A binder for the bacterial small ribosomal subunit protein bS20 faces a mixed surface. The site is long and mostly helical, with exposed phenylalanine rings lying among small hydroxyl side chains, lysines, arginine and a few acids. The chemical problem is to cover the oily patches without stranding their polar neighbours.

Target sequence: MARRKTAIRSIRKEKKERAFNKSHRTFLKTAIKRYKKIVSLNDPAEAKKSFAFAISSLDKAACKRLIPKNRVARKKSQLAKLLNKVSATS

Starting design, a 64-residue minibinder: GIEEFKKEIEKAKSSDTAFAILKNFATEQIILNAYKGNEKEFKKIIEEAFDLYIERIKKIKAAQ

Structure prediction before any mutation:
């Protein structure tokens, strides 16, 4: 099977995609960390908004295969549990 | 840059507006970092942006 689909243009595209994927993974880690901080404010409206953003970001990462689907599912569950705590407490 | 983001986020009158500003800034920074980024600096900028956003929504809620 052809490993030689590569043109010079294709190599540049793969390099750019690797850099973008790395940036996106770094962004995801930060977004999840800050989501936890937003949840600690005990504001359900802001927590729900931040949760939706984190979920959307995780789904995009799964679509691009940046993160294994089972890891994405685990992270989504973790975030949902934190959101439920805010809803139950208030 | 981050200085422009800081000015924009300080003007946000609702948490929805502040969130939109954060999303736009993060998207721009991800693209910029993909071209000529320093990963450590990128992480610092994104962390600062989130922290400014969080402080802004605290101020908005306190004003209500």
């Amino acid at each position: 099977m052809a490993r030689r689909k590569t043109a010079i243009r294709s190599i540049r595209k793969e390099k750019k995609e690797r850099a973008f994927n790395k940036s996106h993974r770094t962004f995801l880690k930060t977004a999840i960390k800050r989501y936890k901080k937003i949840v600690s404010l005990n504001d359900p409206a802001e927590a729900k908004k931040s949760f939706a953003f984190a979920i959307s970001s995780l789904d995009k990462a799964a679509c691009k295969r940046l993160i294994p689907k089972n890891r994405v599912a685990r992270k989504k569950s973790q975030l949902a549990k934190l959101l439920n705590k805010v809803s139950a407490t208030s | 840059g981050i200085e422009e983001f800081k000015k924009e986020i300080e003007k946000a009158k609702s948490s929805d507006t502040a969130f939109a500003i954060l999303k736009n800034f993060a998207t721009e920074q991800i693209i910029l970092n993909a071209y000529k980024g320093n990963e450590k600096e990128f992480k610092k900028i994104i962390e600062e942006a989130f922290d400014l956003y969080i402080e802004r929504i605290k101020k908005i809620k306190a004003a209500q």

Nothing here is measured in a lab: the structures are predicted, and each outcome reflects how a model rates the interface.

The binder meets the target with its second and third helices. Each variant is made from the parent, meaning the best design so far, and edited positions always belong to the binder.

Problem: What follows from S to L at position 15, K to N at position 23 and E to D at position 47?

Solution: The variant scores far below the parent and is dropped. In the parent's second helix, S15 hydrogen-bonds to target E46 and K49, and K23 lies against target F53. In the third, E47 touches target T30 and R34. Leucine cannot make those hydrogen bonds, and the other replacements have less reach, but the variant has no reliable pose to show which loss matters.

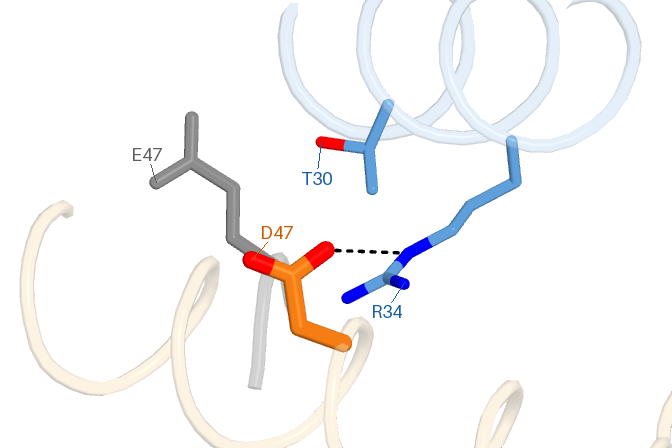
E to D at position 47 near target T30 and R34, with the old side chain gray, the new one orange and target residues blue. Throughout, dashed lines are the polar contacts of just the one model drawn; the text goes by what most predictions agree on, which may be fewer bonds.

Problem: How does the design respond to A to V at position 26 and K to E at position 43?

Solution: It scores above the parent, and both edits carry forward. Binder V26 meets target F27 as alanine does, but offers more nonpolar surface. Binder E43 keeps the contact with target T26 and adds a salt bridge to target K29, putting an opposite charge where a like charge stood. Either edit could account for the gain.

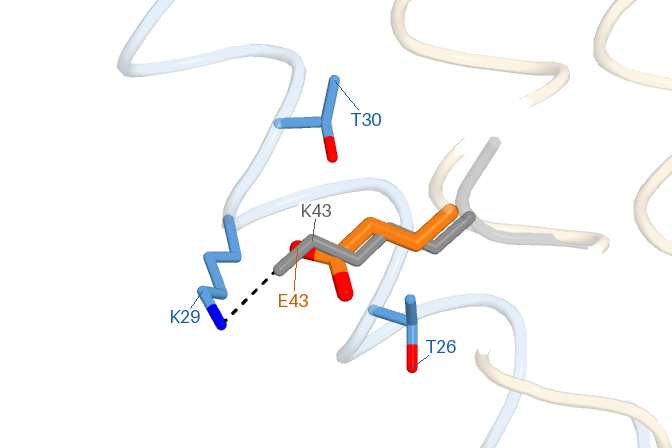
K to E at position 43, with target T26, K29 and T30.

Problem: What is the effect of S to V at position 15, E to K at position 47 and F to Q at position 50?

Solution: This variant scores far below the parent, with no dependable placement on the target. The parent's F50 lies among target F27, T30, A31, R34 and F53, a patch that polar glutamine probably covers poorly. Binder K47 would also bring positive charge near target R34, and V15 cannot keep serine's hydrogen bond to target E46.

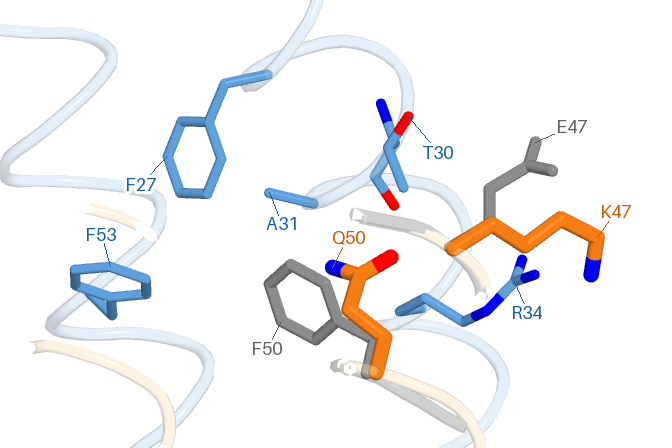
F to Q at position 50 and E to K at position 47, overlaid on the parent's pose, with target F27, T30, A31, R34 and F53.

Problem: Where does a variant land with D to F at position 16, Y to W at position 35 and Y to I at position 53?

Solution: It scores far below the parent, and its pose is uncertain. The edits remove the salt bridge from binder D16 to target K49 and the hydrogen bond from binder Y53 to target E46. These seem likelier causes than replacing binder Y35, which only grazes target K16.

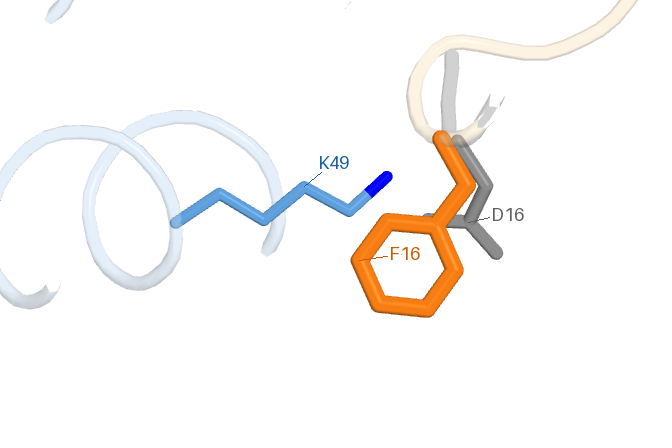
D to F at position 16, overlaid on the parent's pose, beside target K49.

Problem: What happens with K to W at position 23, N to S at position 33 and E to D at position 47?

Solution: The result scores far below the parent and yields no trustworthy complex. Tryptophan may be too bulky for lysine's place against target F53, while serine may be too short to keep the hydrogen bond from binder N33 to target S23. Aspartate again shortens the side chain facing target T30 and R34.

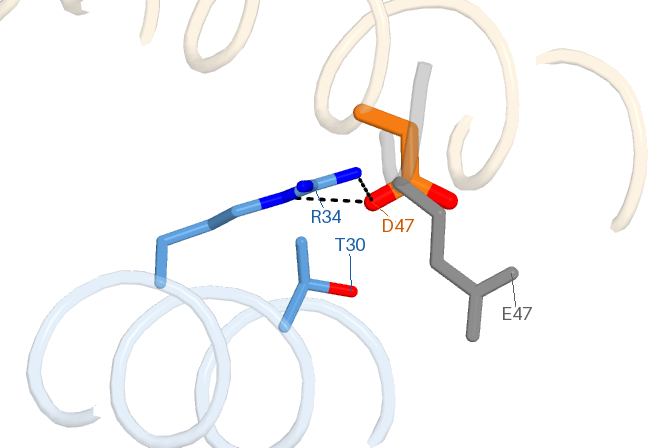
E to D at position 47, beside target T30 and R34.

Problem: How does I to M at both positions 30 and 31 compare?

Solution: It scores about level with the parent, which stays. Binder M30 keeps isoleucine's contacts with target F20 and F27 and also reaches S23 and H24, while position 31 has no steady partner either way. Elsewhere, binder K61 gains a salt bridge to target D43, and binder E39 loses its packing against target T26. Touching more residues does not necessarily improve a design.

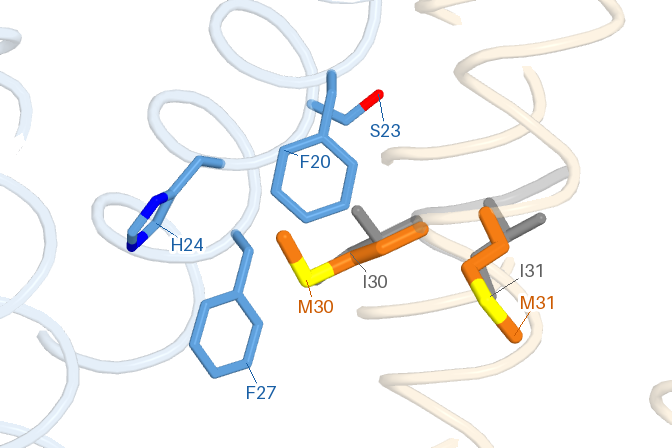
I to M at positions 30 and 31, with target F20, S23, H24 and F27.

Problem: What does Y to S at position 53 do alone?

Solution: The variant scores far below the parent and cannot be placed reliably. On the third helix, binder Y53 rests against target I38 and hydrogen-bonds to target E46. Serine retains a hydroxyl, so the ring's bulk and reach are probably what it lacks. This also fits the earlier variant with isoleucine here.

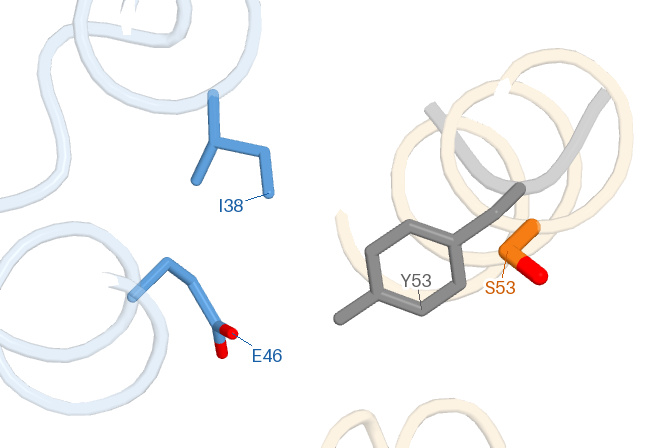
Y to S at position 53, with target I38 and E46.

Problem: What comes of F to E at position 19 and I to S at position 30?

Solution: Together they score far below the parent, leaving the pose unresolved. The parent's F19 covers target F53, and its I30 covers target F20 and F27. Both edits strip nonpolar surface from beside aromatic rings, and their effects cannot be separated here.

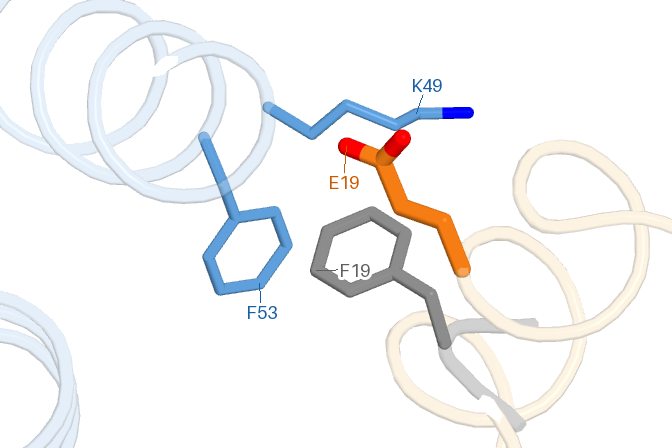
F to E at position 19, with target K49 and F53.

Problem: How does a variant fare with A to M at position 34, E to L at position 39 and E to D at position 47?

Solution: It scores far below the parent, without a credible pose. Binder A34 just brushes target A19, F20 and S23, where methionine may not fit. Leucine cannot reproduce the hydrogen bond from binder E39 to target T26. Binder D47 has now appeared in three poor variants, but never alone, so its role is unproven.

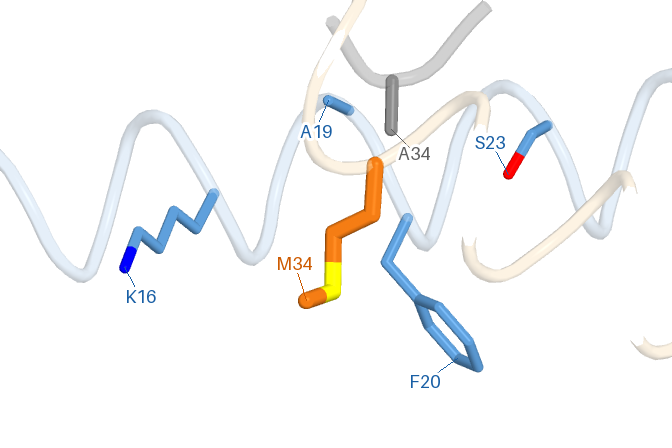
A to M at position 34, with target K16, A19, F20 and S23.

Problem: What results from F to Y at position 19 and I to M at position 46?

Solution: The pair scores far below the parent, and the predicted arrangement is unreliable. In the parent, F19 meets target F53 and I46 meets target T30. Burying a new hydroxyl or losing a branched shape may be costly, but the contacts do not explain so large a drop from such mild edits.

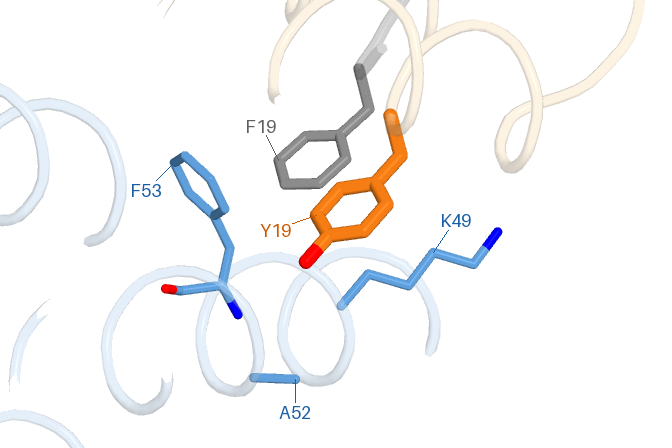
F to Y at position 19, with target K49, A52 and F53.

Problem: What is the outcome of I to T at position 30 and E to N at position 47?

Solution: This variant scores above the parent and replaces it. Binder T30 trades isoleucine's contacts with target F20 and F27 for packing and a backbone hydrogen bond with target S23. Binder N47 hydrogen-bonds to target R34, where glutamate only leans against target T30 and R34. Binder K61 gains a salt bridge to target D43, though binder F42 loses target S23 and binder F50 loses target F27 and A31. The new polar pairings plausibly outweigh the lost packing.

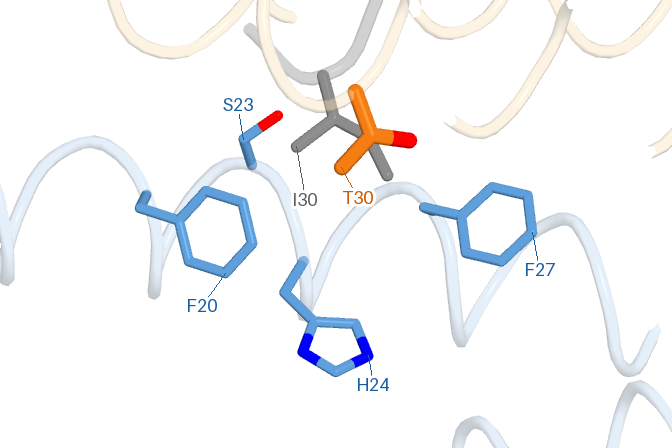
I to T at position 30, with target F20, S23, H24 and F27.

Problem: How do F to Y at position 19 and E to N at position 39 affect the design?

Solution: It scores far below the parent, with no well-defined pose. The parent's F19 now nestles among target K49, S50 and F53, while its E39 touches target K22 and hydrogen-bonds to T26. Asparagine may fall short of those partners, but a second poor result with tyrosine also casts suspicion on its hydroxyl.

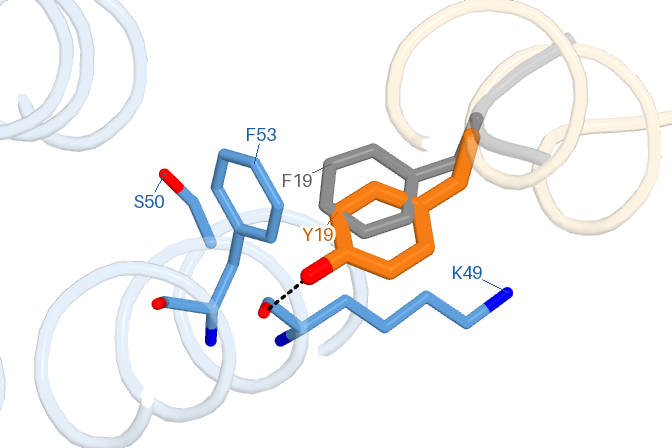
F to Y at position 19, with target K49, S50 and F53.

Problem: What about S to L at position 15 with A to G at position 34?

Solution: The variant scores far below the parent, and its placement is doubtful. Leucine forfeits serine's hydrogen bond to target E46. Glycine removes the methyl group lying against target A19 and F20 and may loosen the end of the second helix. Either could be responsible.

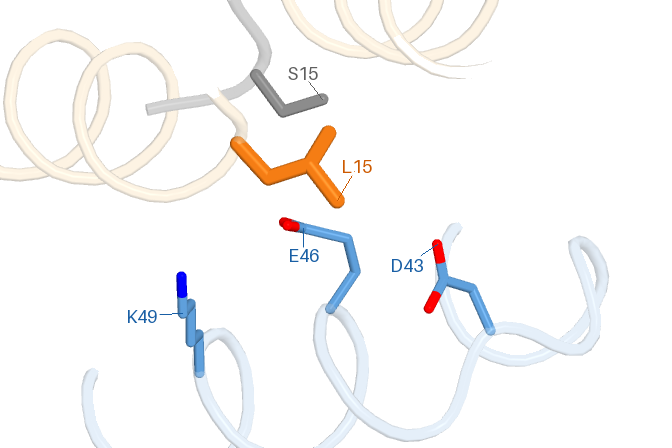
S to L at position 15, with target D43, E46 and K49.

Problem: What does F to D at position 19 do by itself?

Solution: It scores far below the parent, and no convincing complex emerges. A short acid replaces the ring that fits against target K49, S50 and F53. Although a lysine is nearby, this spot appears to need a nonpolar ring more than a countercharge, consistent with the glutamate and tyrosine variants.

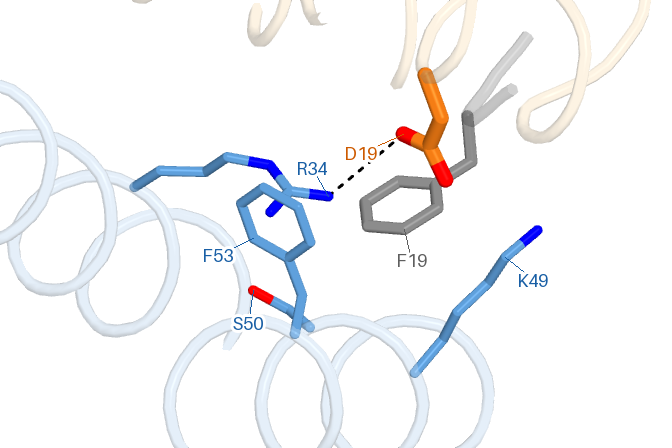
F to D at position 19, with target R34, K49, S50 and F53.

Problem: What does F to Y at position 50 do by itself?

Solution: It scores above the parent and is kept. Binder F50 touches only target R34 at this stage, whereas Y50 reaches target I38 as well. Tyrosine preserves the ring that the earlier glutamine lacks, and its hydroxyl may suit the partly polar surroundings of the arginine, although no new hydrogen bond is seen.

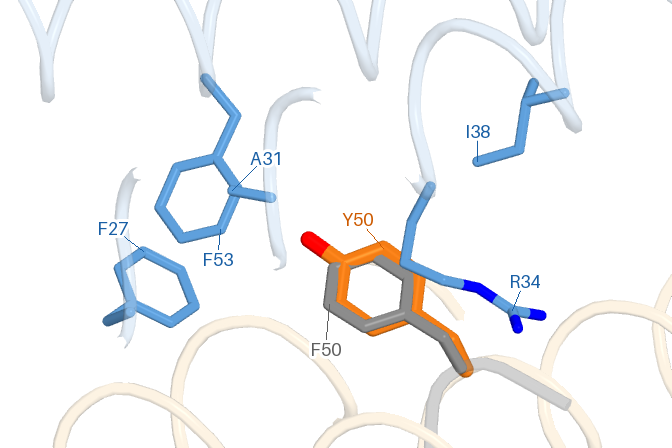
F to Y at position 50, with target F27, A31, R34, I38 and F53.

Problem: Where do A to G at position 34 and Y to F at position 50 leave the design?

Solution: It scores far below the parent and lacks a reliable pose. Restoring F50 gives up the tyrosine that touches target R34 and I38, but merely recreates the previous parent, which has a defined interface. That points to glycine, probably through lost contact with target A19 and F20 or a less stable helix.

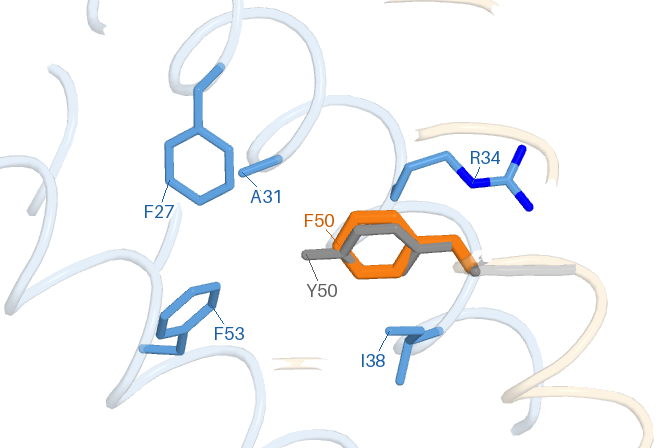
Y to F at position 50, with target F27, A31, R34, I38 and F53.

Problem: What follows from K to G at position 36, F to H at position 42 and I to L at position 46?

Solution: The variant scores above the parent, and all three edits carry forward. Binder G36 sits in a loop and, like the lysine, has no steady target contact. Binder H42 meets target S23 and T26 instead of T26 and F27, perhaps because a polar ring suits those hydroxyls. Binder L46 keeps target T30 and exchanges F27 for T26.

Elsewhere, binder T30, N47 and Y50 gain packing against target H24, R34 and T30, respectively, while binder A34, Y35 and Y50 lose target A19, F20 and I38. No single edit can take the credit.

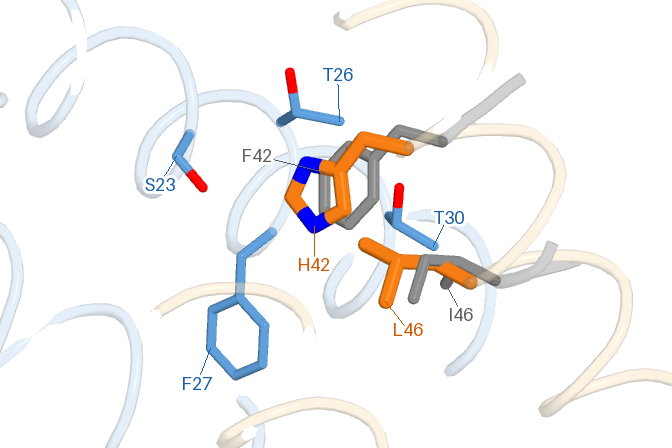
F to H at position 42 and I to L at position 46, with target S23, T26, F27 and T30.

Problem: How does the design respond to N to T at position 33 and L to K at position 46?

Solution: It scores far below the parent, with an uncertain pose. Threonine may not reach target S23 for the hydrogen bond that binder N33 makes. Lysine would put a charge where binder L46 lies against target T26 and T30, neither of which can neutralize it.

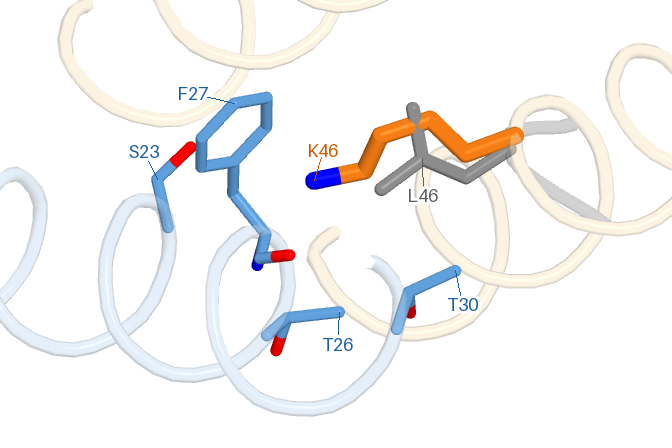
L to K at position 46, overlaid on the parent's pose, with target S23, T26, F27 and T30.

The best design carries V26, T30, G36, H42, E43, L46, N47 and Y50. It scores far above the starting design, and its interface is predicted with confidence.

Final sequence: GIEEFKKEIEKAKSSDTAFAILKNFVTEQTILNAYGGNEKEHEKILNEAYDLYIERIKKIKAAQ

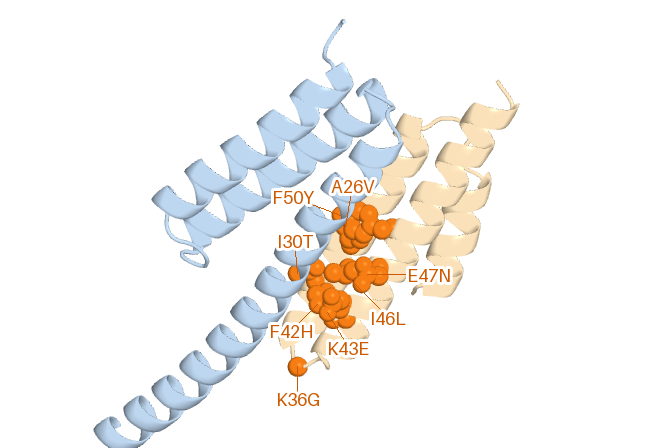
The whole final complex, with the target pale blue, the binder pale orange and side chains that differ from the start as orange spheres.

The predictions favor three aromatic side chains on the binder, each supported by a single edit: nonpolar F19 against target K49, S50 and F53, Y53 reaching target E46, and Y50 alongside target R34. They also favor alanine over glycine at position 34, beside target F20.

Around these, the favored designs match the target's polar groups, though the evidence comes from combined edits. Binder S15, N33, E39 and N47 hydrogen-bond to target E46, S23, T26 and R34, respectively, and the binder acids D16 and E43 pair with target K49 and K29. Binder V26 and L46 supply nonpolar packing, while positions 30 and 42 accept threonine and histidine near target S23.

The predictions argue most clearly against an acid at position 19, a small side chain at 53 and glycine at 34. More tentatively, they disfavor tyrosine at 19, lysine at 46, aspartate at 47, and nonpolar replacements at 15, 16 and 39.